The starting design is a 94-residue helical minibinder that lies against a mostly helical face of a NIPSNAP domain-containing protein. All structures and binding effects described here are computed, not measured, and may be mistaken.

Target sequence: MTITVFIRYRIDPHQRDVFEAYAKRWLSIIPRCGGDLIGYFMPHEGTNDVAYGLISFDSLAAYERYRAILRGDAEGRANFALAEEHKLILGEERTFLRNVVAAQ

Starting design: QGFSEKEIVEALLEYAGVSLFLLAAKHKADEEEIEKFIEKLKERGKEAESAEELRELLEELEGEIPKKVFEELMYFLFEGPDAFYSFLRRRKSQ

Predicted structure:
Amino acid sequence: MTITVFIRYRIDPHQRDVFEAYAKRWLSIIPRCGGDLIGYFMPHEGTNDVAYGLISFDSLAAYERYRAILRGDAEGRANFALAEEHKLILGEERTFLRNVVAAQ
Amino acid sequence: QGFSEKEIVEALLEYAGVSLFLLAAKHKADEEEIEKFIEKLKERGKEAESAEELRELLEELEGEIPKKVFEELMYFLFEGPDAFYSFLRRRKSQ
Repeated sequence: MTITVFIRYRIDPHQRDVFEAYAKRWLSIIPRCGGDLIGYFMPHEGTNDVAYGLISFDSLAAYERYRAILRGDAEGRANFALAEEHKLILGEERTFLRNVVAAQ
Repeated sequence: QGFSEKEIVEALLEYAGVSLFLLAAKHKADEEEIEKFIEKLKERGKEAESAEELRELLEELEGEIPKKVFEELMYFLFEGPDAFYSFLRRRKSQ
């Protein structure tokens, strides 16, 4: 059963460019750790302090394996540590959603 | 089990690469030029056998990136109260 992890970030609006650079690192890290990254989405108009990340997995078991691999990824650890150091993320919400898929 | 000196260098190199990328965005530095610098740093950093040797290499390369980017990189790596090297040293000794 395919799932999508829907991540809503409340970010520091004064550091949107830095958060975008942070998100760009995930574009390579997440796939090599086994995540199907749908994308990262920056605020553009209106609300200026909310961003999204969407990552799909074939199952919750695949998600668990991904998390284990990610914990061992040196660049992933560095990216997480630097987001904390720069205080880029003010809050984070994760929702685990079941994908609606066409029959095949 | 503690980190070897080589493991510390490798961790510092990965941290430096991500830090430079973020600092380039912060200071509006040219992303492509910073990415080329990261590649050079990682290539030459493979030869460093200690954190001190890596610090010396970075000081040698100081003029190849914007001053503020270099100063903040060194702060995050070595000089700040929560510098990454200090974090690695604490884990090695404990």

Binder helix 1 supplies most of the interface. Its Y15 and S19 rest on target L82, its V18 on target A78, N79 and L82, and its E14 on target A74, near the like-charged E75. Further along, binder F21 lies across target A21, K24 and R25, binder L22 meets target V18 and A21, and binder K26 also reaches target V18. Binder K28 and E31 form salt bridges with target D17 and K24 respectively, and binder F76, in helix 4, leans on target E85 and H86.

Each variant is built on and compared with the incumbent, the best design so far.

## S19A, S86K and F87Y

With S19A, S86K and F87Y together, predicted binding worsens. Binder S19 loses its hydroxyl beside target L82, while the other substitutions alter helix 5 positions that have no lasting target contact in the incumbent. The variant cannot be placed reliably, so contacts do not identify the cause. The starting design stays.

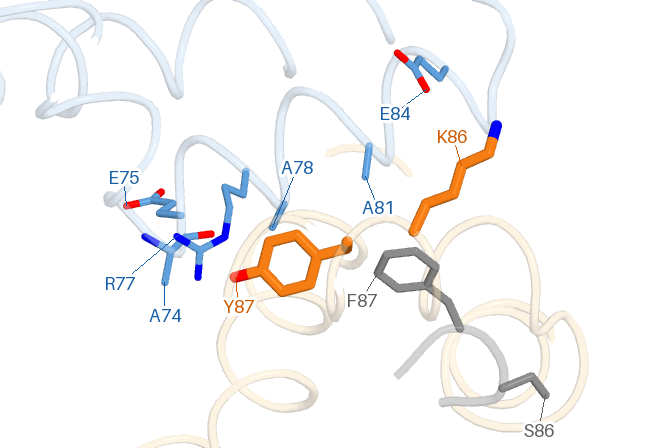
Binder F87Y and S86K, overlaid on the earlier pose near target R77, A78, A81 and E84, with old side chains gray, new ones orange and target residues blue. In every panel, a dashed line is a polar contact in that particular model; the discussion ignores those that don't recur across predictions.

## F21Y, L22M and A25R

By the model's reckoning, the F21Y, L22M and A25R variant is a much weaker binder than the incumbent. All three helix 1 positions face the patch around target A21, which binder A25 only grazes. An added hydroxyl, a more flexible chain and a bulky charge may be too much for this patch, but no dependable pose emerges and their effects cannot be separated. None is kept.

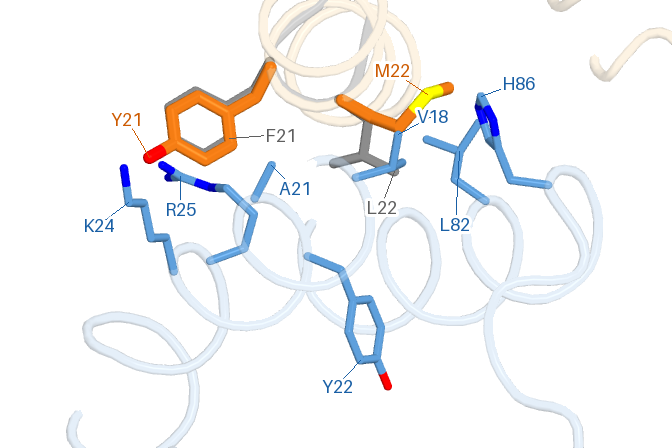
Binder L22M and F21Y, overlaid on the earlier pose beside target V18, A21, Y22, K24 and R25.

## F21V

Flagging F21V: probably looser than the incumbent, as modelled. The binder's phenyl ring spans target A21, K24 and R25, and lysine and arginine both offer nonpolar stems for packing. Valine likely reaches too little of that surface, and it suits a helix less well. The variant has no clear placement and is dropped.

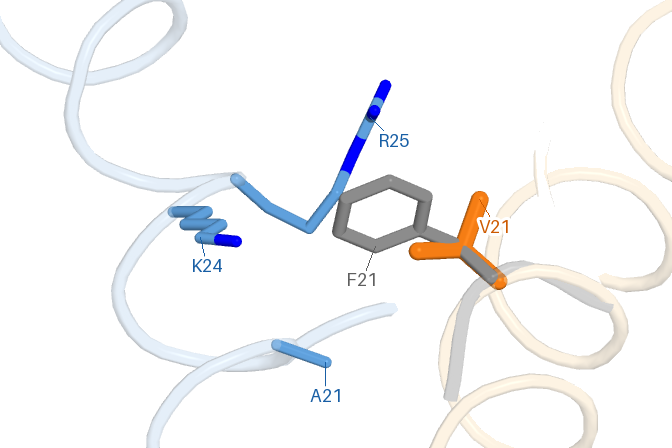
Binder F21V beside target A21, K24 and R25.

## G2N, F76M and F87Y

In the G2N, F76M and F87Y variant, the binder's predicted hold on the target is stronger. Binder Y87 settles against target R77, A78 and A81, where F87 has no consistent contact, and binder R90 gains a salt bridge to target E84. Binder M76 keeps the contact with target H86 but gives up E85, and binder loop position 2 remains uninvolved. Bringing helix 5 into the interface is a plausible explanation, though this variant isolates no substitution. All three enter the new incumbent.

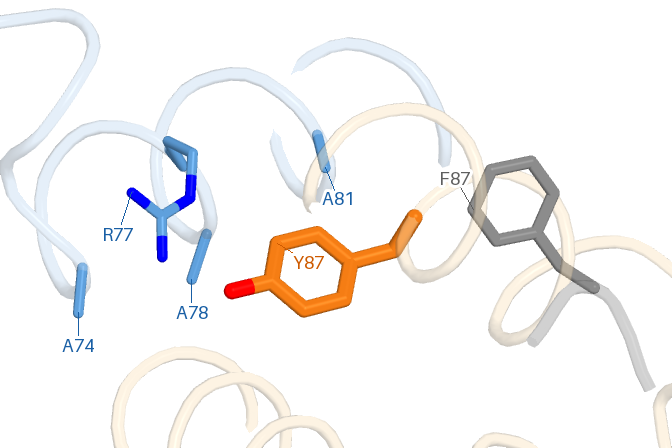
Binder F87Y near target A74, R77, A78 and A81, with the old binder overlaid on the new pose.

## E14F, E31L and R91K

From what the model says, combining E14F, E31L and R91K likely diminishes binding sharply. In the incumbent, binder E14 pairs with target R77 and binder E31 with target K24, and nonpolar replacements can form neither salt bridge. Binder R91K meanwhile retains a positive charge at a position near target R77. Lost charge pairing is a reasonable suspect, but there is no trustworthy pose to check, and the incumbent stands.

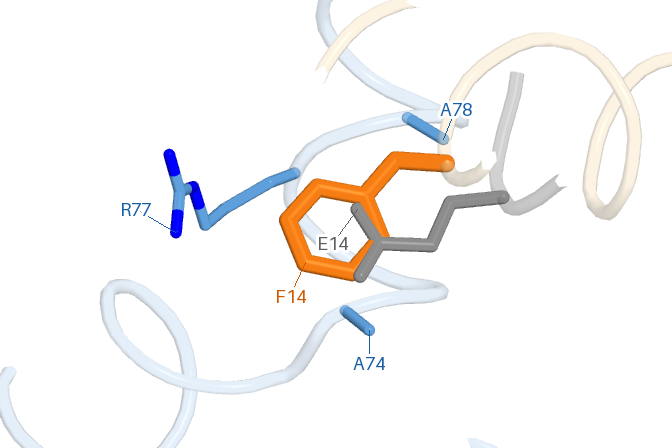
Binder E14F beside target A74, R77 and A78.

## K26Y, E31W and R90K

For K26Y, E31W and R90K, the computed consequence is that binding worsens greatly. Large aromatics replace binder K26, which touches target V18, and binder E31, the partner of target K24. Binder R90K keeps its charge but changes the group offered to target E84. The variant finds no convincing position and is discarded. Position 31 is shared with the previous variant, which is suggestive but not proof.

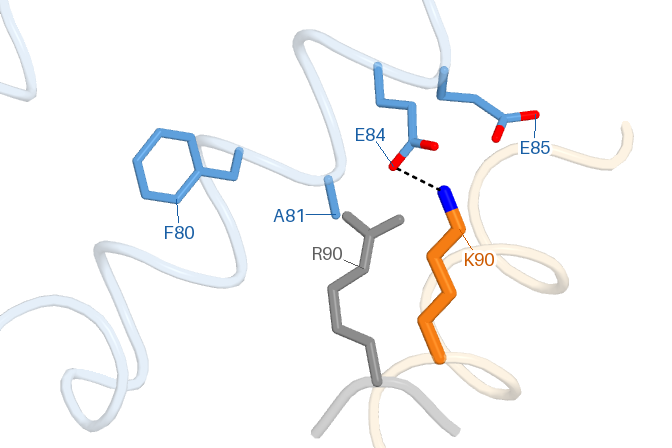
Binder R90K beside target F80, A81, E84 and E85.

## A24G

The model rates the A24G variant about as good a binder as the incumbent. Neither alanine nor glycine at this helix 1 position engages the target steadily. Binder Q94 picks up a contact with target R71, without evident benefit, and the substitution is not adopted here.

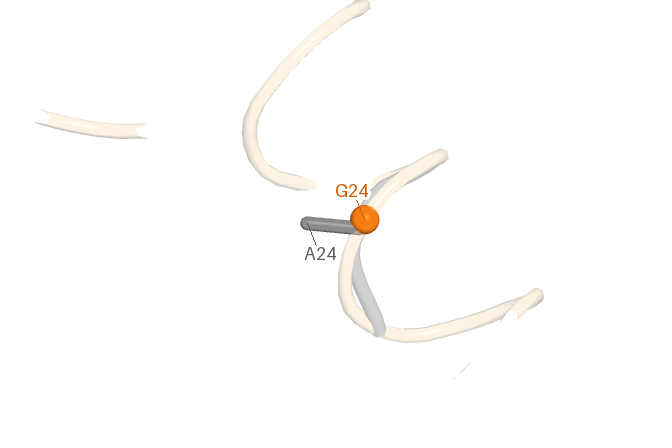
Binder A24G, with no target residue near enough to draw.

## S86K

S86K registers as probably tighter than the incumbent in the prediction. Serine at this helix 5 position makes no sustained contact, whereas lysine just reaches target E84. The touch is light, so attraction between opposite charges is a likelier reason than packing. S86K is carried forward. Both it and F87Y have now appeared in improved designs, casting suspicion on S19A in the first variant, although the backgrounds differ.

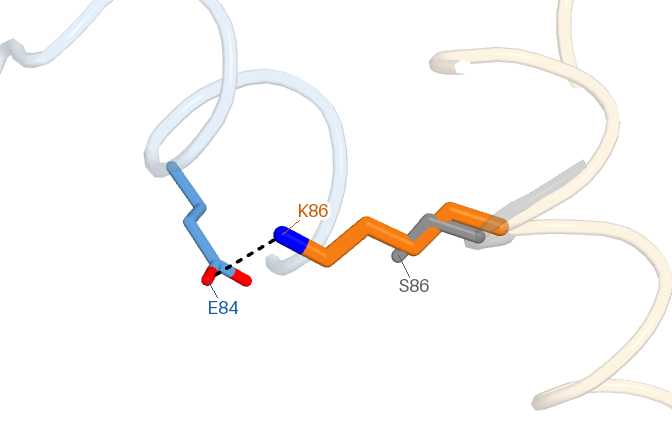
Binder S86K beside target E84.

## Y15H

With Y15H, the binder's modelled hold is far weaker. Binder Y15, in helix 1, lays its ring against target L82. Histidine is smaller and more polar, and presumably covers the leucine poorly. No reliable arrangement is found, and tyrosine stays.

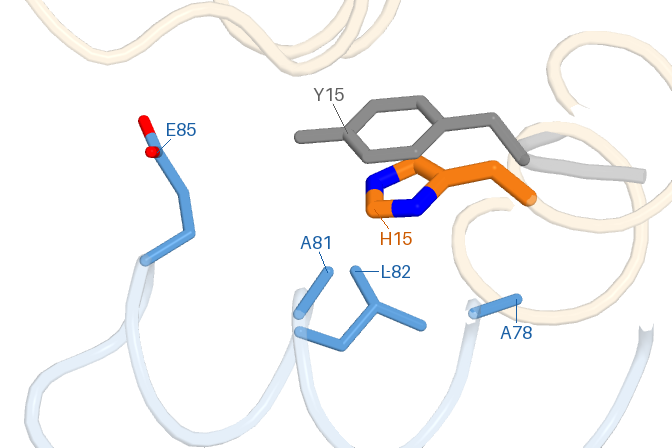
Binder Y15H beside target A78, A81, L82 and E85.

## K28T

According to the model, K28T likely reduces binding by a wide margin. Binder K28 reaches from the loop after helix 1 to pair with target D17. Threonine is short and neutral, and the variant's uncertain placement suggests that this salt bridge helps anchor the binder. Lysine is retained.

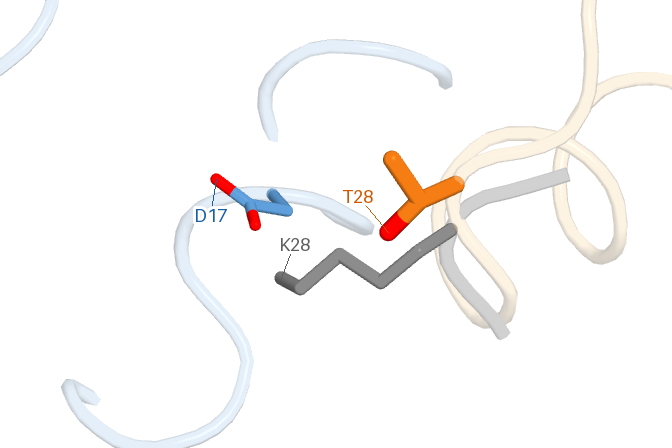
Binder K28T beside target D17.

## F21D

Under F21D, predicted binding falls steeply. An acid might seem a good match for target K24 and R25, but it removes the binder ring that lies against them and target A21, and no credible pose remains. Together with F21V, this suggests that broad nonpolar coverage matters more here than complementary charge. F21 stays.

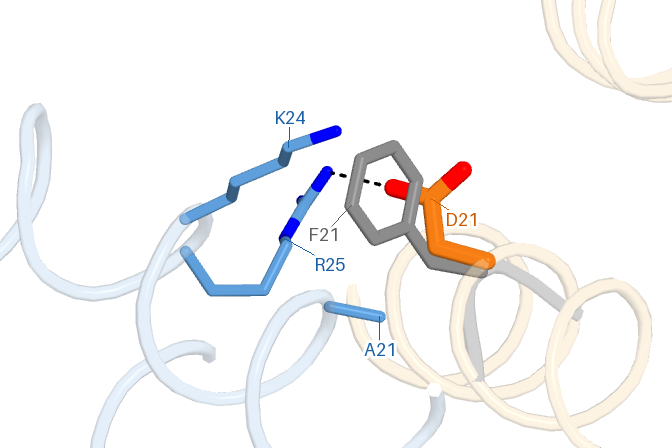
Binder F21D beside target A21, K24 and R25.

## Y87F

By the model's estimate, the Y87F variant is a weaker binder than the incumbent. Binder F87 still contacts target R77 and A78 and makes a backbone hydrogen bond to R77, but no longer reaches target A81. Binder E14 also loses its salt bridge to target R77, and binder L22 its contact with target Y22. This reversal isolates the tyrosine hydroxyl, which seems to help seat the wider interface. Y87 is kept.

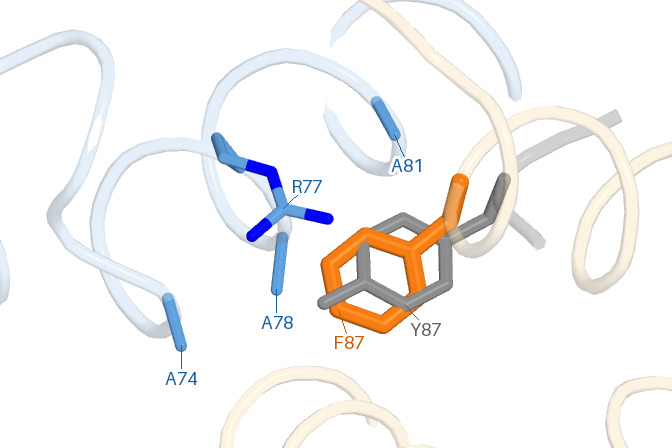
Binder Y87F beside target A74, R77, A78 and A81.

## A83G

Flagging A83G: predicted to be tighter than the incumbent. Binder A83, in helix 5, sits against target E85, while glycine only brushes it. Removing the methyl group may let neighbouring side chains settle better, but the contacts alone do not explain the gain. G83 joins the incumbent.

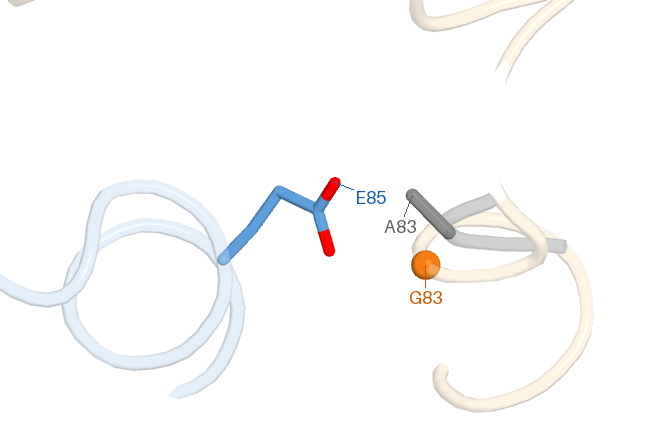
Binder A83G beside target E85.

## L61E

In the L61E variant, the computed hold on the target is much weaker. Binder L61 lies in helix 3 with no persistent target contact, yet the variant lacks a dependable pose. The interface offers no explanation; one possibility is that a charge disrupts the binder's own hydrophobic packing. Leucine remains.

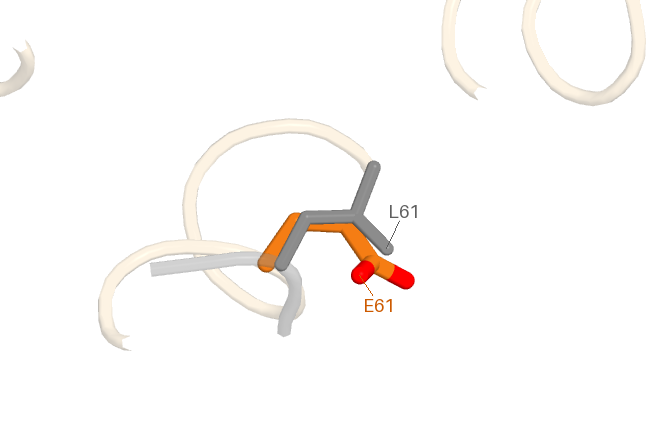
Binder L61E, with no target residue close enough to show.

## A24G on the updated incumbent

From what the model says, A24G now likely enhances binding. Binder position 24 still has no steady partner, but binder E35, in helix 2, gains a salt bridge to target R25. Glycine may permit a small shift between the helices. The same substitution is neutral before S86K and A83G are present, so its value appears to depend on context. It is carried forward.

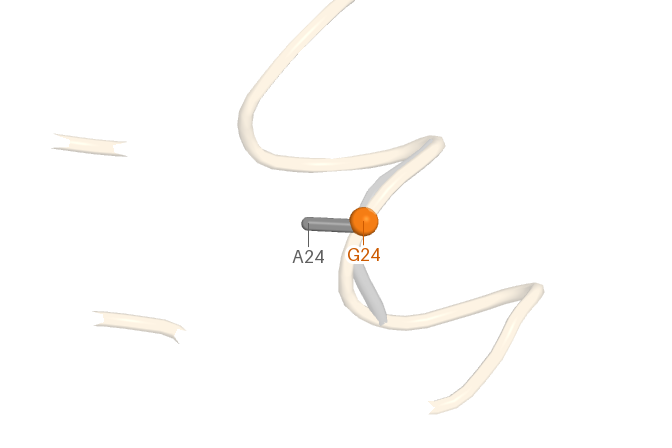
Binder A24G, with no target residue within drawing range.

## E31D

The predicted consequence of E31D is that binding worsens. Aspartate keeps the charge at this helix 2 position but is one methylene shorter, and the salt bridge to target K24 fades to a glancing contact. Binder F21 also loses its packing against target A21 and K24, and binder E35 its bridge to target R25. Reach appears to matter along with charge, and E31 stays.

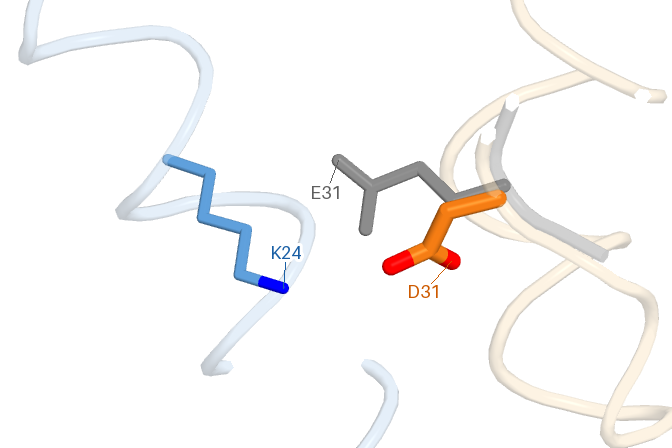
Binder E31D beside target K24.

## S19I

By the model's reckoning, the S19I variant is a far weaker binder than the incumbent. Binder S19 adjoins target L82, so a hydrophobic replacement looks reasonable, yet the variant cannot be placed with confidence. Isoleucine may crowd the site. Since alanine also appears here in a poorer variant, serine's hydroxyl may count as well as its size. The incumbent is unchanged.

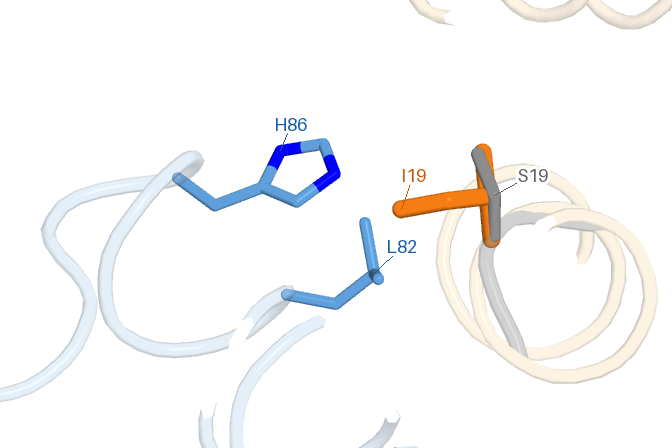
Binder S19I, overlaid on the earlier pose beside target L82 and H86.

## The resulting design

The best design overall carries G2N, A24G, F76M, A83G, S86K and F87Y. It is predicted to bind far better than the start, with a confidently modelled interface.

Final design: QNFSEKEIVEALLEYAGVSLFLLGAKHKADEEEIEKFIEKLKERGKEAESAEELRELLEELEGEIPKKVFEELMYMLFEGPDGFYKYLRRRKSQ

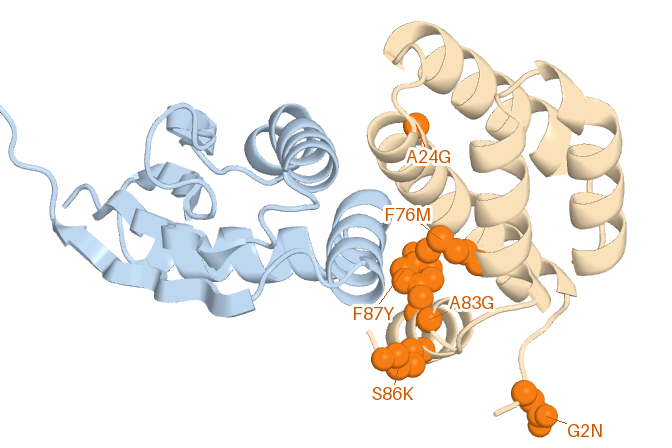
The whole final complex, with the target pale blue, the binder pale orange and side chains that differ from the start as orange spheres.

## What this target wants

The predictions favor a largely nonpolar face on binder helix 1: Y15 and V18 against target L82, L22 against target V18, A21, Y22 and L82, and phenylalanine at 21 across target A21, K24 and R25. Binder position 19 does best as a small serine.

Around that face, they favor long, complementary charges. Binder E14 pairs with target R77, binder K28 with target D17, binder E31 and E35 with target K24 and R25 respectively, and binder K86 and R90 both with target E84. On helix 5, tyrosine is preferred to phenylalanine at 87, and glycine to alanine at 83. Binder G24 helps only in the later background, N2 and M76 are never tested alone, and binder R91 remains near the like-charged target R77.

The predictions argue against shrinking the binder's aromatics at 15 and 21 or making them more polar, adding bulk at 19, shortening or neutralizing the charged side chains at 28 and 31, and putting an acid in place of L61, even though it lies outside the interface.